Client: The target is a polyketide cyclase from Pseudomonadota: MGCDMMRKAAQAQVISVHIARDWREVYAFTSDPAAFPEWASGLGRPLGHDDAIWRFEGSEGATTVRFSAPNEYGVLDHFVLLPDGNEIYIPLRVIANGSGCDVQFTLFRVPGMTDEKFAADAQWVERDLRKLKALLEKRD

The starting nanobody, numbered sequentially along its chain, is: QLQLVESGGGLVQAGGSMRLSCAASGSISGYVMGWHRQAPGKQRELVAAILLDIPRYDDSVKGRFTISRDNTKNTVYLQMNSLKVEDTAVYYCARRYPGRPSYDYWGQGTQVTVSS

Structure prediction before any mutation:
């Protein structure tokens, strides 16, 4: 058994925003990879795609994202694909709540991450979710 | 099958305005509707798209072009203002599912020619 045979649970923080809009509309917009750069930090225009794998302009070159398949459960999970072949799993969900919905992002702490870096990443996620809210609550 | 028919193209002087229409033979509600253009010898490129009531634009047309839709008439519009010679192209209307990368229906196109 290697030292990574049993992965340890990472510290996790759920970051949530309420969006006063029908959850199916929120899902339709947020699940569209072409719309991802409109609200997600650090991404520019789409550069191309192959099925669920999309490439976007990024601050340090292209960023590659693999999106989950369309579904009826509000699952927006995606994976950031790294040049070394590893993936960063991003759990993201739209949850119906009254006449609106909650969009929930689970942020995992990577090994060796300082408290300050983890808090900073959480602030970026909150900023992105607030931008998504602003886009989807703006009518006409 | 769904048909998309563009209209409103023609000849216009630089600085002028033009409005394109795309009539669909079926529902456009819930779909991404897009305007693409292809200039001679160039690749087809996205100009604008709309999903729900949320438009998106290529940087080259932001502030000059406005995409809109009327779901009750199954019609998509492209208002083009401050036209430039480089906007000269065949303009195509297209439809796709949200979350799918490929457009599954295309119109035949309408020519827009901007003269200096």
């Amino acid at each position: 058994m290697g030292c990574d045979m049993m992965r340890k649970a990472a510290q996790a923080q759920v970051i949530s925003v309420h969006i006063a809009r029908d959850w199916r509309e929120v899902y339709a917009f947020t699940s569209d990879p072409a719309a991802f750069p409109e609200w997600a930090s650090g991404l520019g225009r789409p550069l191309g795609h192959d099925d669920a794998i999309w490439r976007f302009e990024g601050s340090e070159g292209a960023t590659t994202v693999r999106f989950s398949a369309p579904n009826e459960y509000g699952v927006l999970d995606h994976f950031v694909l790294l040049p070394d072949g590893n993936e960063i799993y991003i759990p993201l969900r739209v949850i119906a709540n009254g006449s609106g919905c909650d969009v929930q992002f689970t942020l995992f702490r990577v090994p060796g991450m300082t408290d300050e870096k983890f808090a900073a990443d959480a602030q970026w996620v909150e900023r992105d979710l607030r931008k998504l809210k602003a886009l989807l609550e703006k009518r006409d | 099958q769904l048909q998309l028919v563009e209209s409103g193209g023609g000849l216009v002087q630089a600085g002028g305005s033009m409005r394109l229409s795309c009539a669909a033979s079926g529902s456009i509600s819930g779909y991404v509707m897009g305007w693409h253009r292809q200039a001679p010898g160039k690749q087809r490129e996205l100009v604008a798209a709309i999903l729900l009531d949320i438009p998106r634009y290529d940087d080259s047309v932001k502030g000059r072009f406005t995409i809109s839709r009327d779901n009750t008439k199954n019609t998509v519009y492209l208002q083009m203002n401050s036209l430039k010679v480089e906007d000269t192209a065949v303009y195509y209307c297209a439809r796709r599912y949200p979350g799918r990368p490929s457009y599954d229906y295309w119109g035949q196109g309408t020519q827009v020619t901007v003269s200096s």

Consultant: Every structure and every effect on binding here is a computed prediction, not a measurement.

Client: In the first round, does the binder's P101N variant bind the target less or more avidly than the starting sequence?

Consultant: About equally avidly, by prediction. P101 in CDR3 rests against the target's H49 and W54, while asparagine keeps only H49. Elsewhere, binder L52 gains contact with target R21, and binder I54 with target L135, which may compensate. The parent sequence stays unchanged.

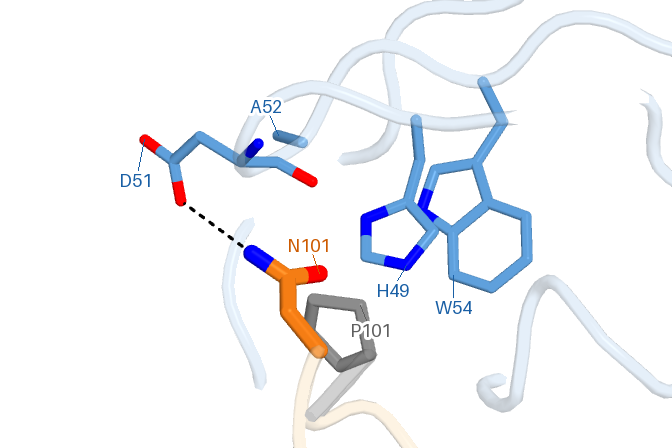
P101N beside target H49 and W54, with the old side chain gray, the new one orange and target residues blue. Dashes in these pictures mark polar contacts in a single prediction; the text goes by what most predictions agree on, which may be fewer bonds.

Client: Is I54Y/P101Y likely to make the binder stickier?

Consultant: No, it is predicted to be far less sticky and is dropped. In the parent sequence, I54 in CDR2 lies against target F29, and P101 against target H49 and W54. The variant has no reliable placement. The tyrosines may be too bulky, but neither can be blamed individually.

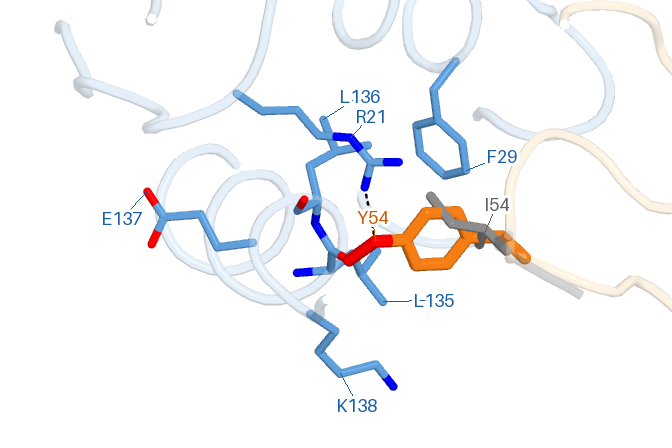
I54Y with target F29, L135 and L136.

Client: Does R56L/Y57H cost us anything in binding?

Consultant: No, it gains predicted binding and becomes the parent sequence. In CDR2, R56 makes a salt bridge to target D32 and a hydrogen bond to the backbone of target A34. Leucine gives up both but stays against target A34 and A35, whose small nonpolar side chains plausibly suit it. H57 adds a backbone hydrogen bond to target E38, where Y57 has no lasting contact, and binder L51 now reaches target D32. Either mutation could account for the gain.

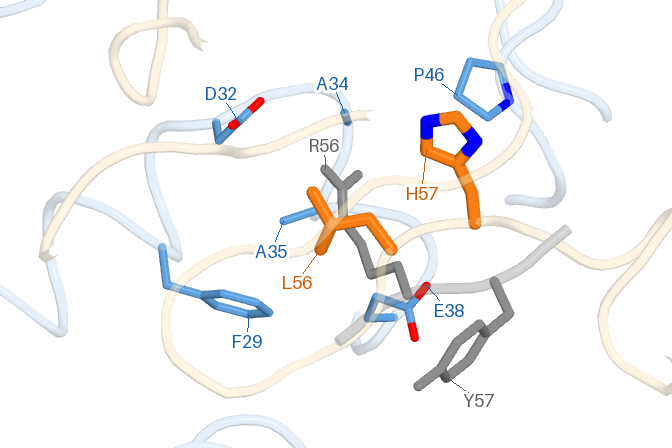
R56L/Y57H with target D32, A34, A35 and E38.

Client: Is it true, as my colleague thinks, that R96G/P98E binds more poorly than the parent sequence?

Consultant: Yes, far more poorly in the prediction, so it is set aside. These CDR3 mutations remove the arginine that pairs with target D32 and the proline that touches target A28, and no dependable complex emerges. Losing a positive charge while adding a negative one near an aspartate is probably unfavorable.

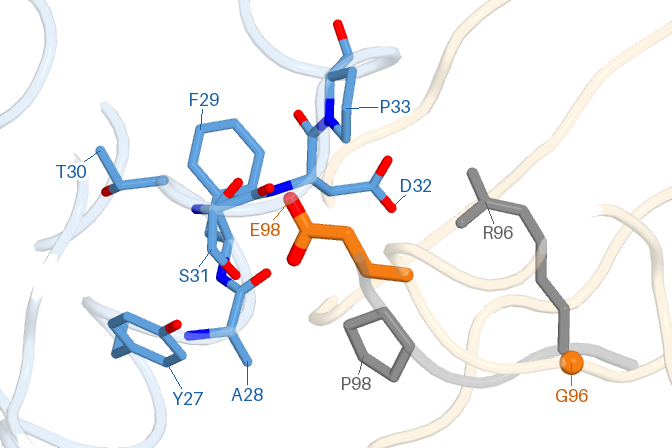
R96G/P98E laid onto the parent's pose, with target A28 and D32.

Client: Does D53H/R96H bind less or more avidly?

Consultant: Much less avidly, as modelled, and it is not kept. Binder D53 in CDR2 only grazes target R21, K138 and D140, whereas R96 holds the salt bridge to target D32. The variant's position is uncertain. Histidine is shorter than arginine and mostly neutral, so I suspect R96H, though it is not isolated.

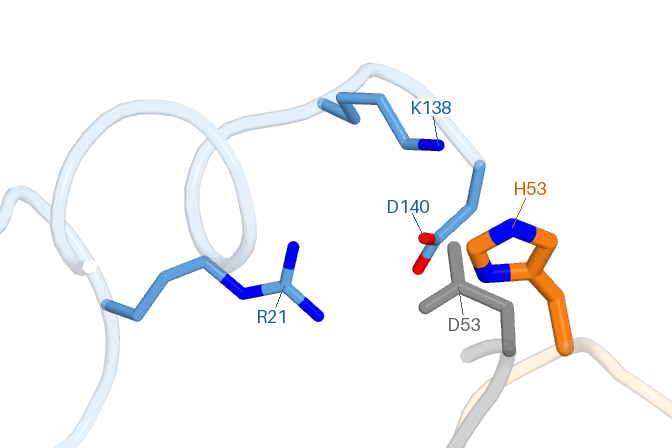
D53H with target R21, K138 and D140.

Client: Should H57Y/G99F make the binder stickier?

Consultant: No, it is expected to be much less sticky, and the parent sequence stands. Binder H57 has its backbone bond to target E38, and G99 in CDR3 brushes target S31, D32, P33 and P70. With no trustworthy arrangement for the two larger residues, the contacts do not explain the loss.

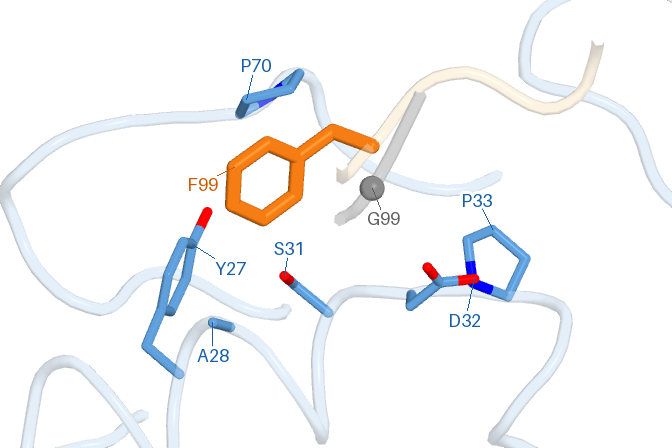
G99F with target S31, D32, P33 and P70.

Client: Does Y97R cost us any binding?

Consultant: No, computed binding improves, and Y97R joins the parent sequence. Neither tyrosine nor arginine at this CDR3 position touches the target consistently, so direct contacts offer no explanation. The positive charge might complement the target's acidic residues, or the loop might settle differently.

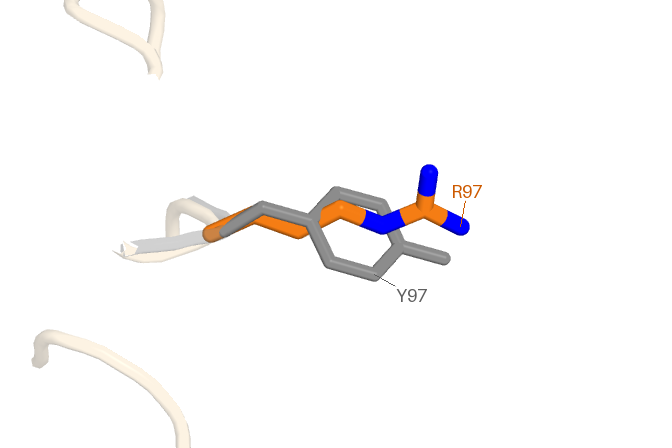
Y97R, with no target residue close enough to be drawn.

Client: My colleague expects L56I/G99D to bind more poorly. Is that so?

Consultant: Yes, predicted binding falls sharply, and the variant is discarded. In the parent sequence, L56 nestles against target F29 and A35, and G99 now makes a backbone hydrogen bond to target D32. The variant cannot be placed with confidence. The new aspartate could repel target D32, and isoleucine's branch near the backbone could spoil the fit.

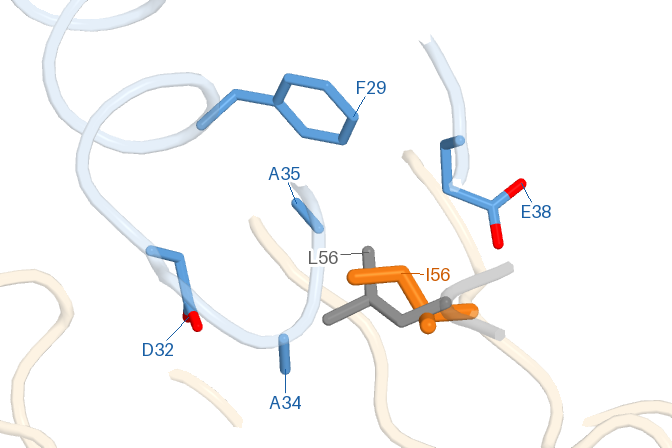
L56I with target F29, A34 and A35.

Client: Is L56H/P98K a less or more avid binder than the parent sequence?

Consultant: Far less avid, by prediction, so it goes no further. Binder L56 meets target F29 and A35, and binder P98 meets target A28; their replacements have no clear location. Histidine may be too polar for that patch, while lysine removes proline's restraint on the loop.

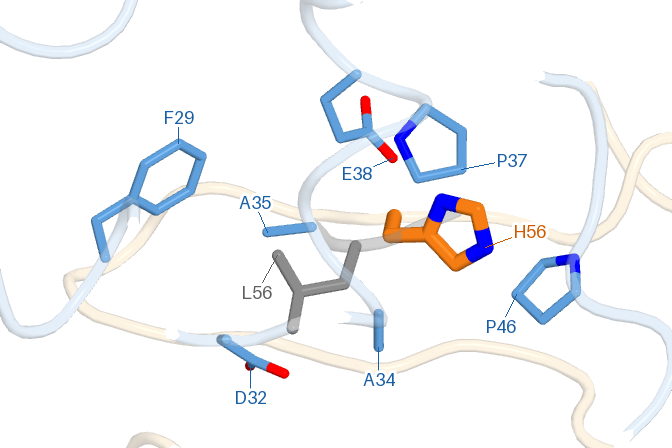
L56H with target F29, A35 and E38.

Client: Is G99Y/S102D likely to make it stickier?

Consultant: Yes, it is predicted to be stickier and becomes the parent sequence. Y99 retains glycine's backbone bond to target D32, lies against target P33 and P70, and hydrogen bonds to the backbone of target S68. Aromatic rings fit well against prolines, and tyrosine also offers a hydroxyl. Binder D53 gains a salt bridge to target R21 as well. Position 102 in CDR3 has no stable contact before or after, so Y99 looks the likelier contributor, although the two mutations are not separated.

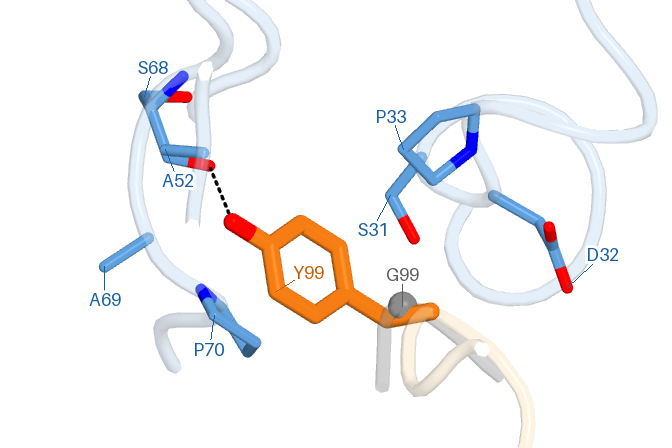
G99Y with target D32, P33, S68 and P70.

Client: Do we pay anything in binding for P55S/P101N?

Consultant: Yes, a great deal of modelled binding is lost, and both prolines stay. P55 in CDR2 only skims target E38, while P101 sits on target H49 and W54. The variant finds no convincing placement. P101N alone is neutral in the first round, which suggests P55S or the combination, perhaps through looser loops, though the parent sequence is different now.

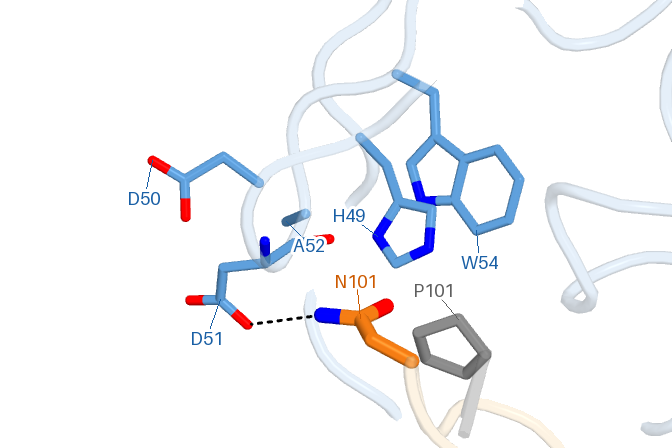
P101N with target H49, A52 and W54.

Client: Is my colleague justified in thinking L51F/L52D binds more poorly?

Consultant: Yes, it is computed to bind far more poorly and is rejected. In CDR2, L51 contacts target F29 and D32, and L52 lies along target R21 and E25. The new contacts are uncertain, but phenylalanine may crowd the site and aspartate may repel target E25.

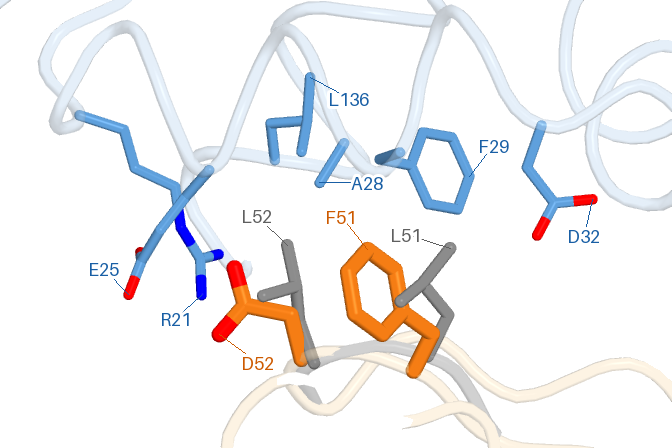
L51F/L52D laid onto the parent's pose, with target R21, E25, F29 and D32.

Client: Would R96K/Y99T bind less or more avidly?

Consultant: Much less avidly, the prediction says, so the parent sequence holds. Binder R96 and Y99 both bond to target D32, and the variant has no reliable binding geometry. Threonine probably cannot span target P33, P70 and S68 as tyrosine does, and lysine keeps the charge but lacks arginine's broad hydrogen-bonding group.

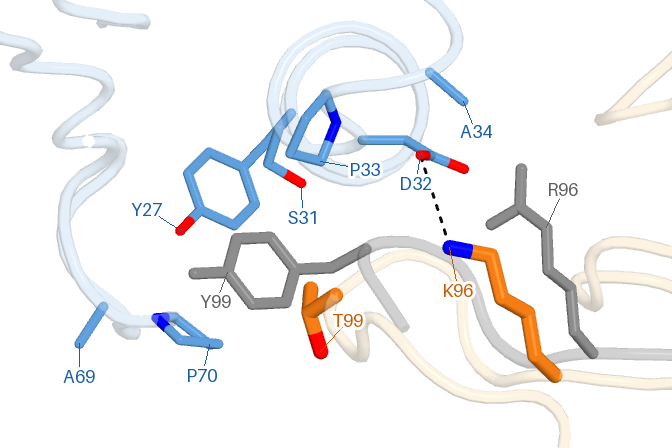
R96K/Y99T with target D32, P33 and P70.

Client: And is R96K/Y99G likely to be stickier?

Consultant: No, it is predicted to be far less sticky and is left behind. K96 preserves the salt bridge to target D32, but G99 makes only glancing contact, losing tyrosine's packing and both hydrogen bonds. New hydrogen bonds from binder D102 and the P101 backbone to target H49 do not make up the difference. This suggests Y99 matters, without clearing R96K.

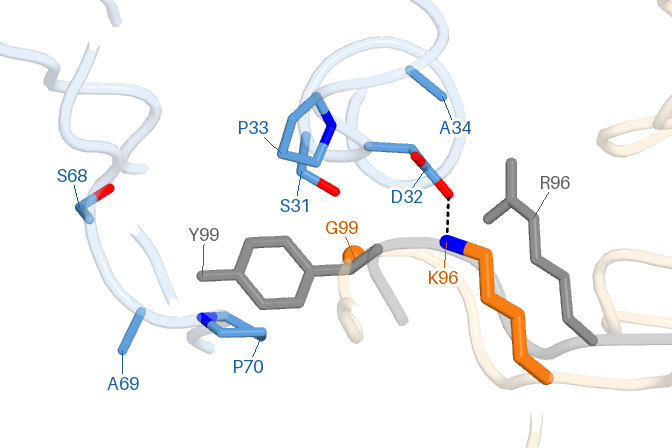
R96K/Y99G with target D32, P33, S68 and P70.

Client: Does L51E/L52W cost us anything in binding?

Consultant: Yes, the predicted loss is large, and the leucines remain. Binder L51 lies against target F29 and D32, and binder L52 against target R21 and E25. The variant has no dependable placement. Glutamate would probably put a negative charge beside target D32, and tryptophan may be too large.

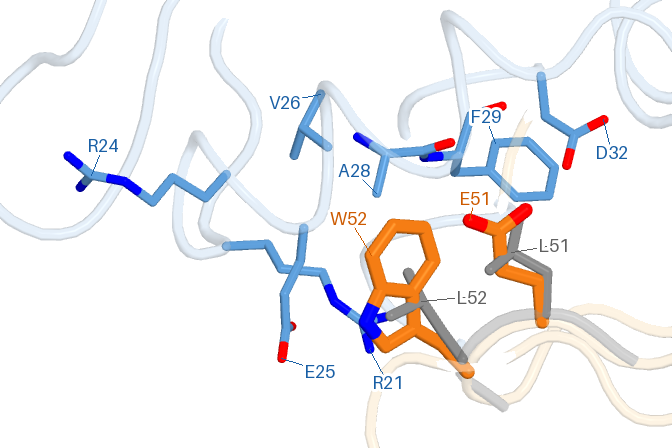
L51E/L52W laid onto the parent's pose, with target R21, E25, F29 and D32.

Client: Does P55A/P98S bind more poorly than the parent sequence, as my colleague thinks?

Consultant: Yes, far more poorly by prediction, and neither mutation is kept. Binder A55 loses proline's faint contact with target E38. Binder S98 trades light contact with target A28 and D32 for a hydrogen bond to the A28 backbone, but binder Y99 loses its backbone bond to target D32. A new hydrogen bond need not improve a design, and the prolines may matter more for loop shape than for direct contact.

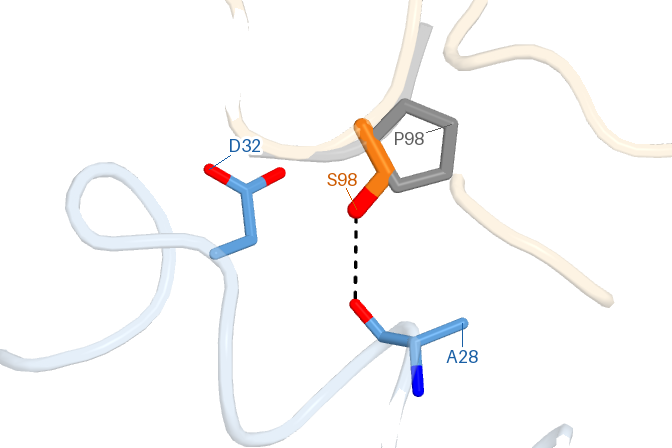
P98S with target A28 and D32.

Client: Does G30N/R97E bind less or more avidly?

Consultant: Less avidly, as modelled, so it is not adopted. Neither position 30 in CDR1 nor position 97 holds a lasting target contact before or after, and binder Y99 even gains packing against target S68. The contacts do not explain the decline, although a preference for positive charge at 97 would fit both this round and Y97R.

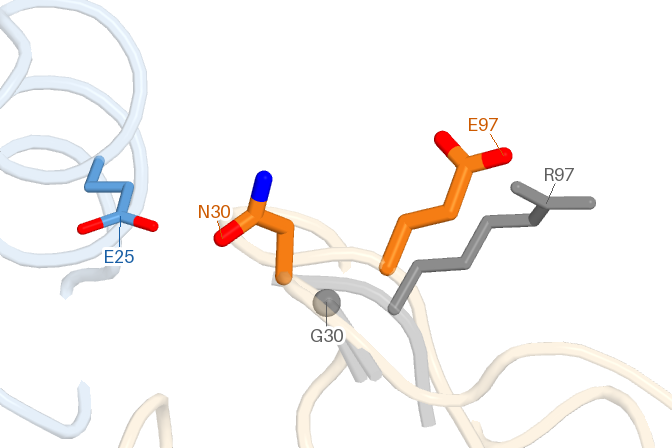
G30N/R97E with target E25.

Client: Which design is best overall?

Consultant: The one carrying R56L/Y57H/Y97R/G99Y/S102D, which has a confidently modelled interface and is predicted to bind far better than the start: QLQLVESGGGLVQAGGSMRLSCAASGSISGYVMGWHRQAPGKQRELVAAILLDIPLHDDSVKGRFTISRDNTKNTVYLQMNSLKVEDTAVYYCARRRPYRPDYDYWGQGTQVTVSS

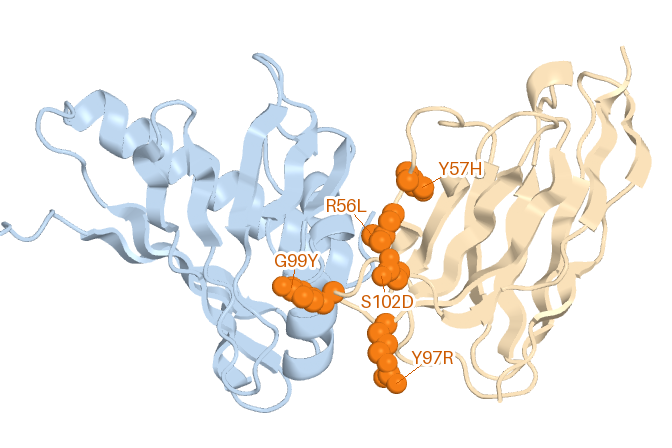
The final complex, with the target pale blue, the binder pale orange and side chains that differ from the start as orange spheres.

Client: What does this target want from a binder?

Consultant: In CDR2, the predictions favor aliphatic side chains at 51, 54 and 56 around target F29, and leucine at 52 along target R21 and E25. Binder D53 pairs with target R21, and H57 makes a backbone bond to target E38. In CDR3, they favor arginine at 96 for target D32, arginine at 97 despite its lack of steady contact, tyrosine at 99 for target P33, P70 and S68, and proline at 101 against target H49 and W54.

They disfavor bulky or acidic replacements at 51 and 52, acids near target D32, and removal of the binder's R96, Y99, P55 or P98. Those warnings all come from paired mutations, so each residue's share remains an inference.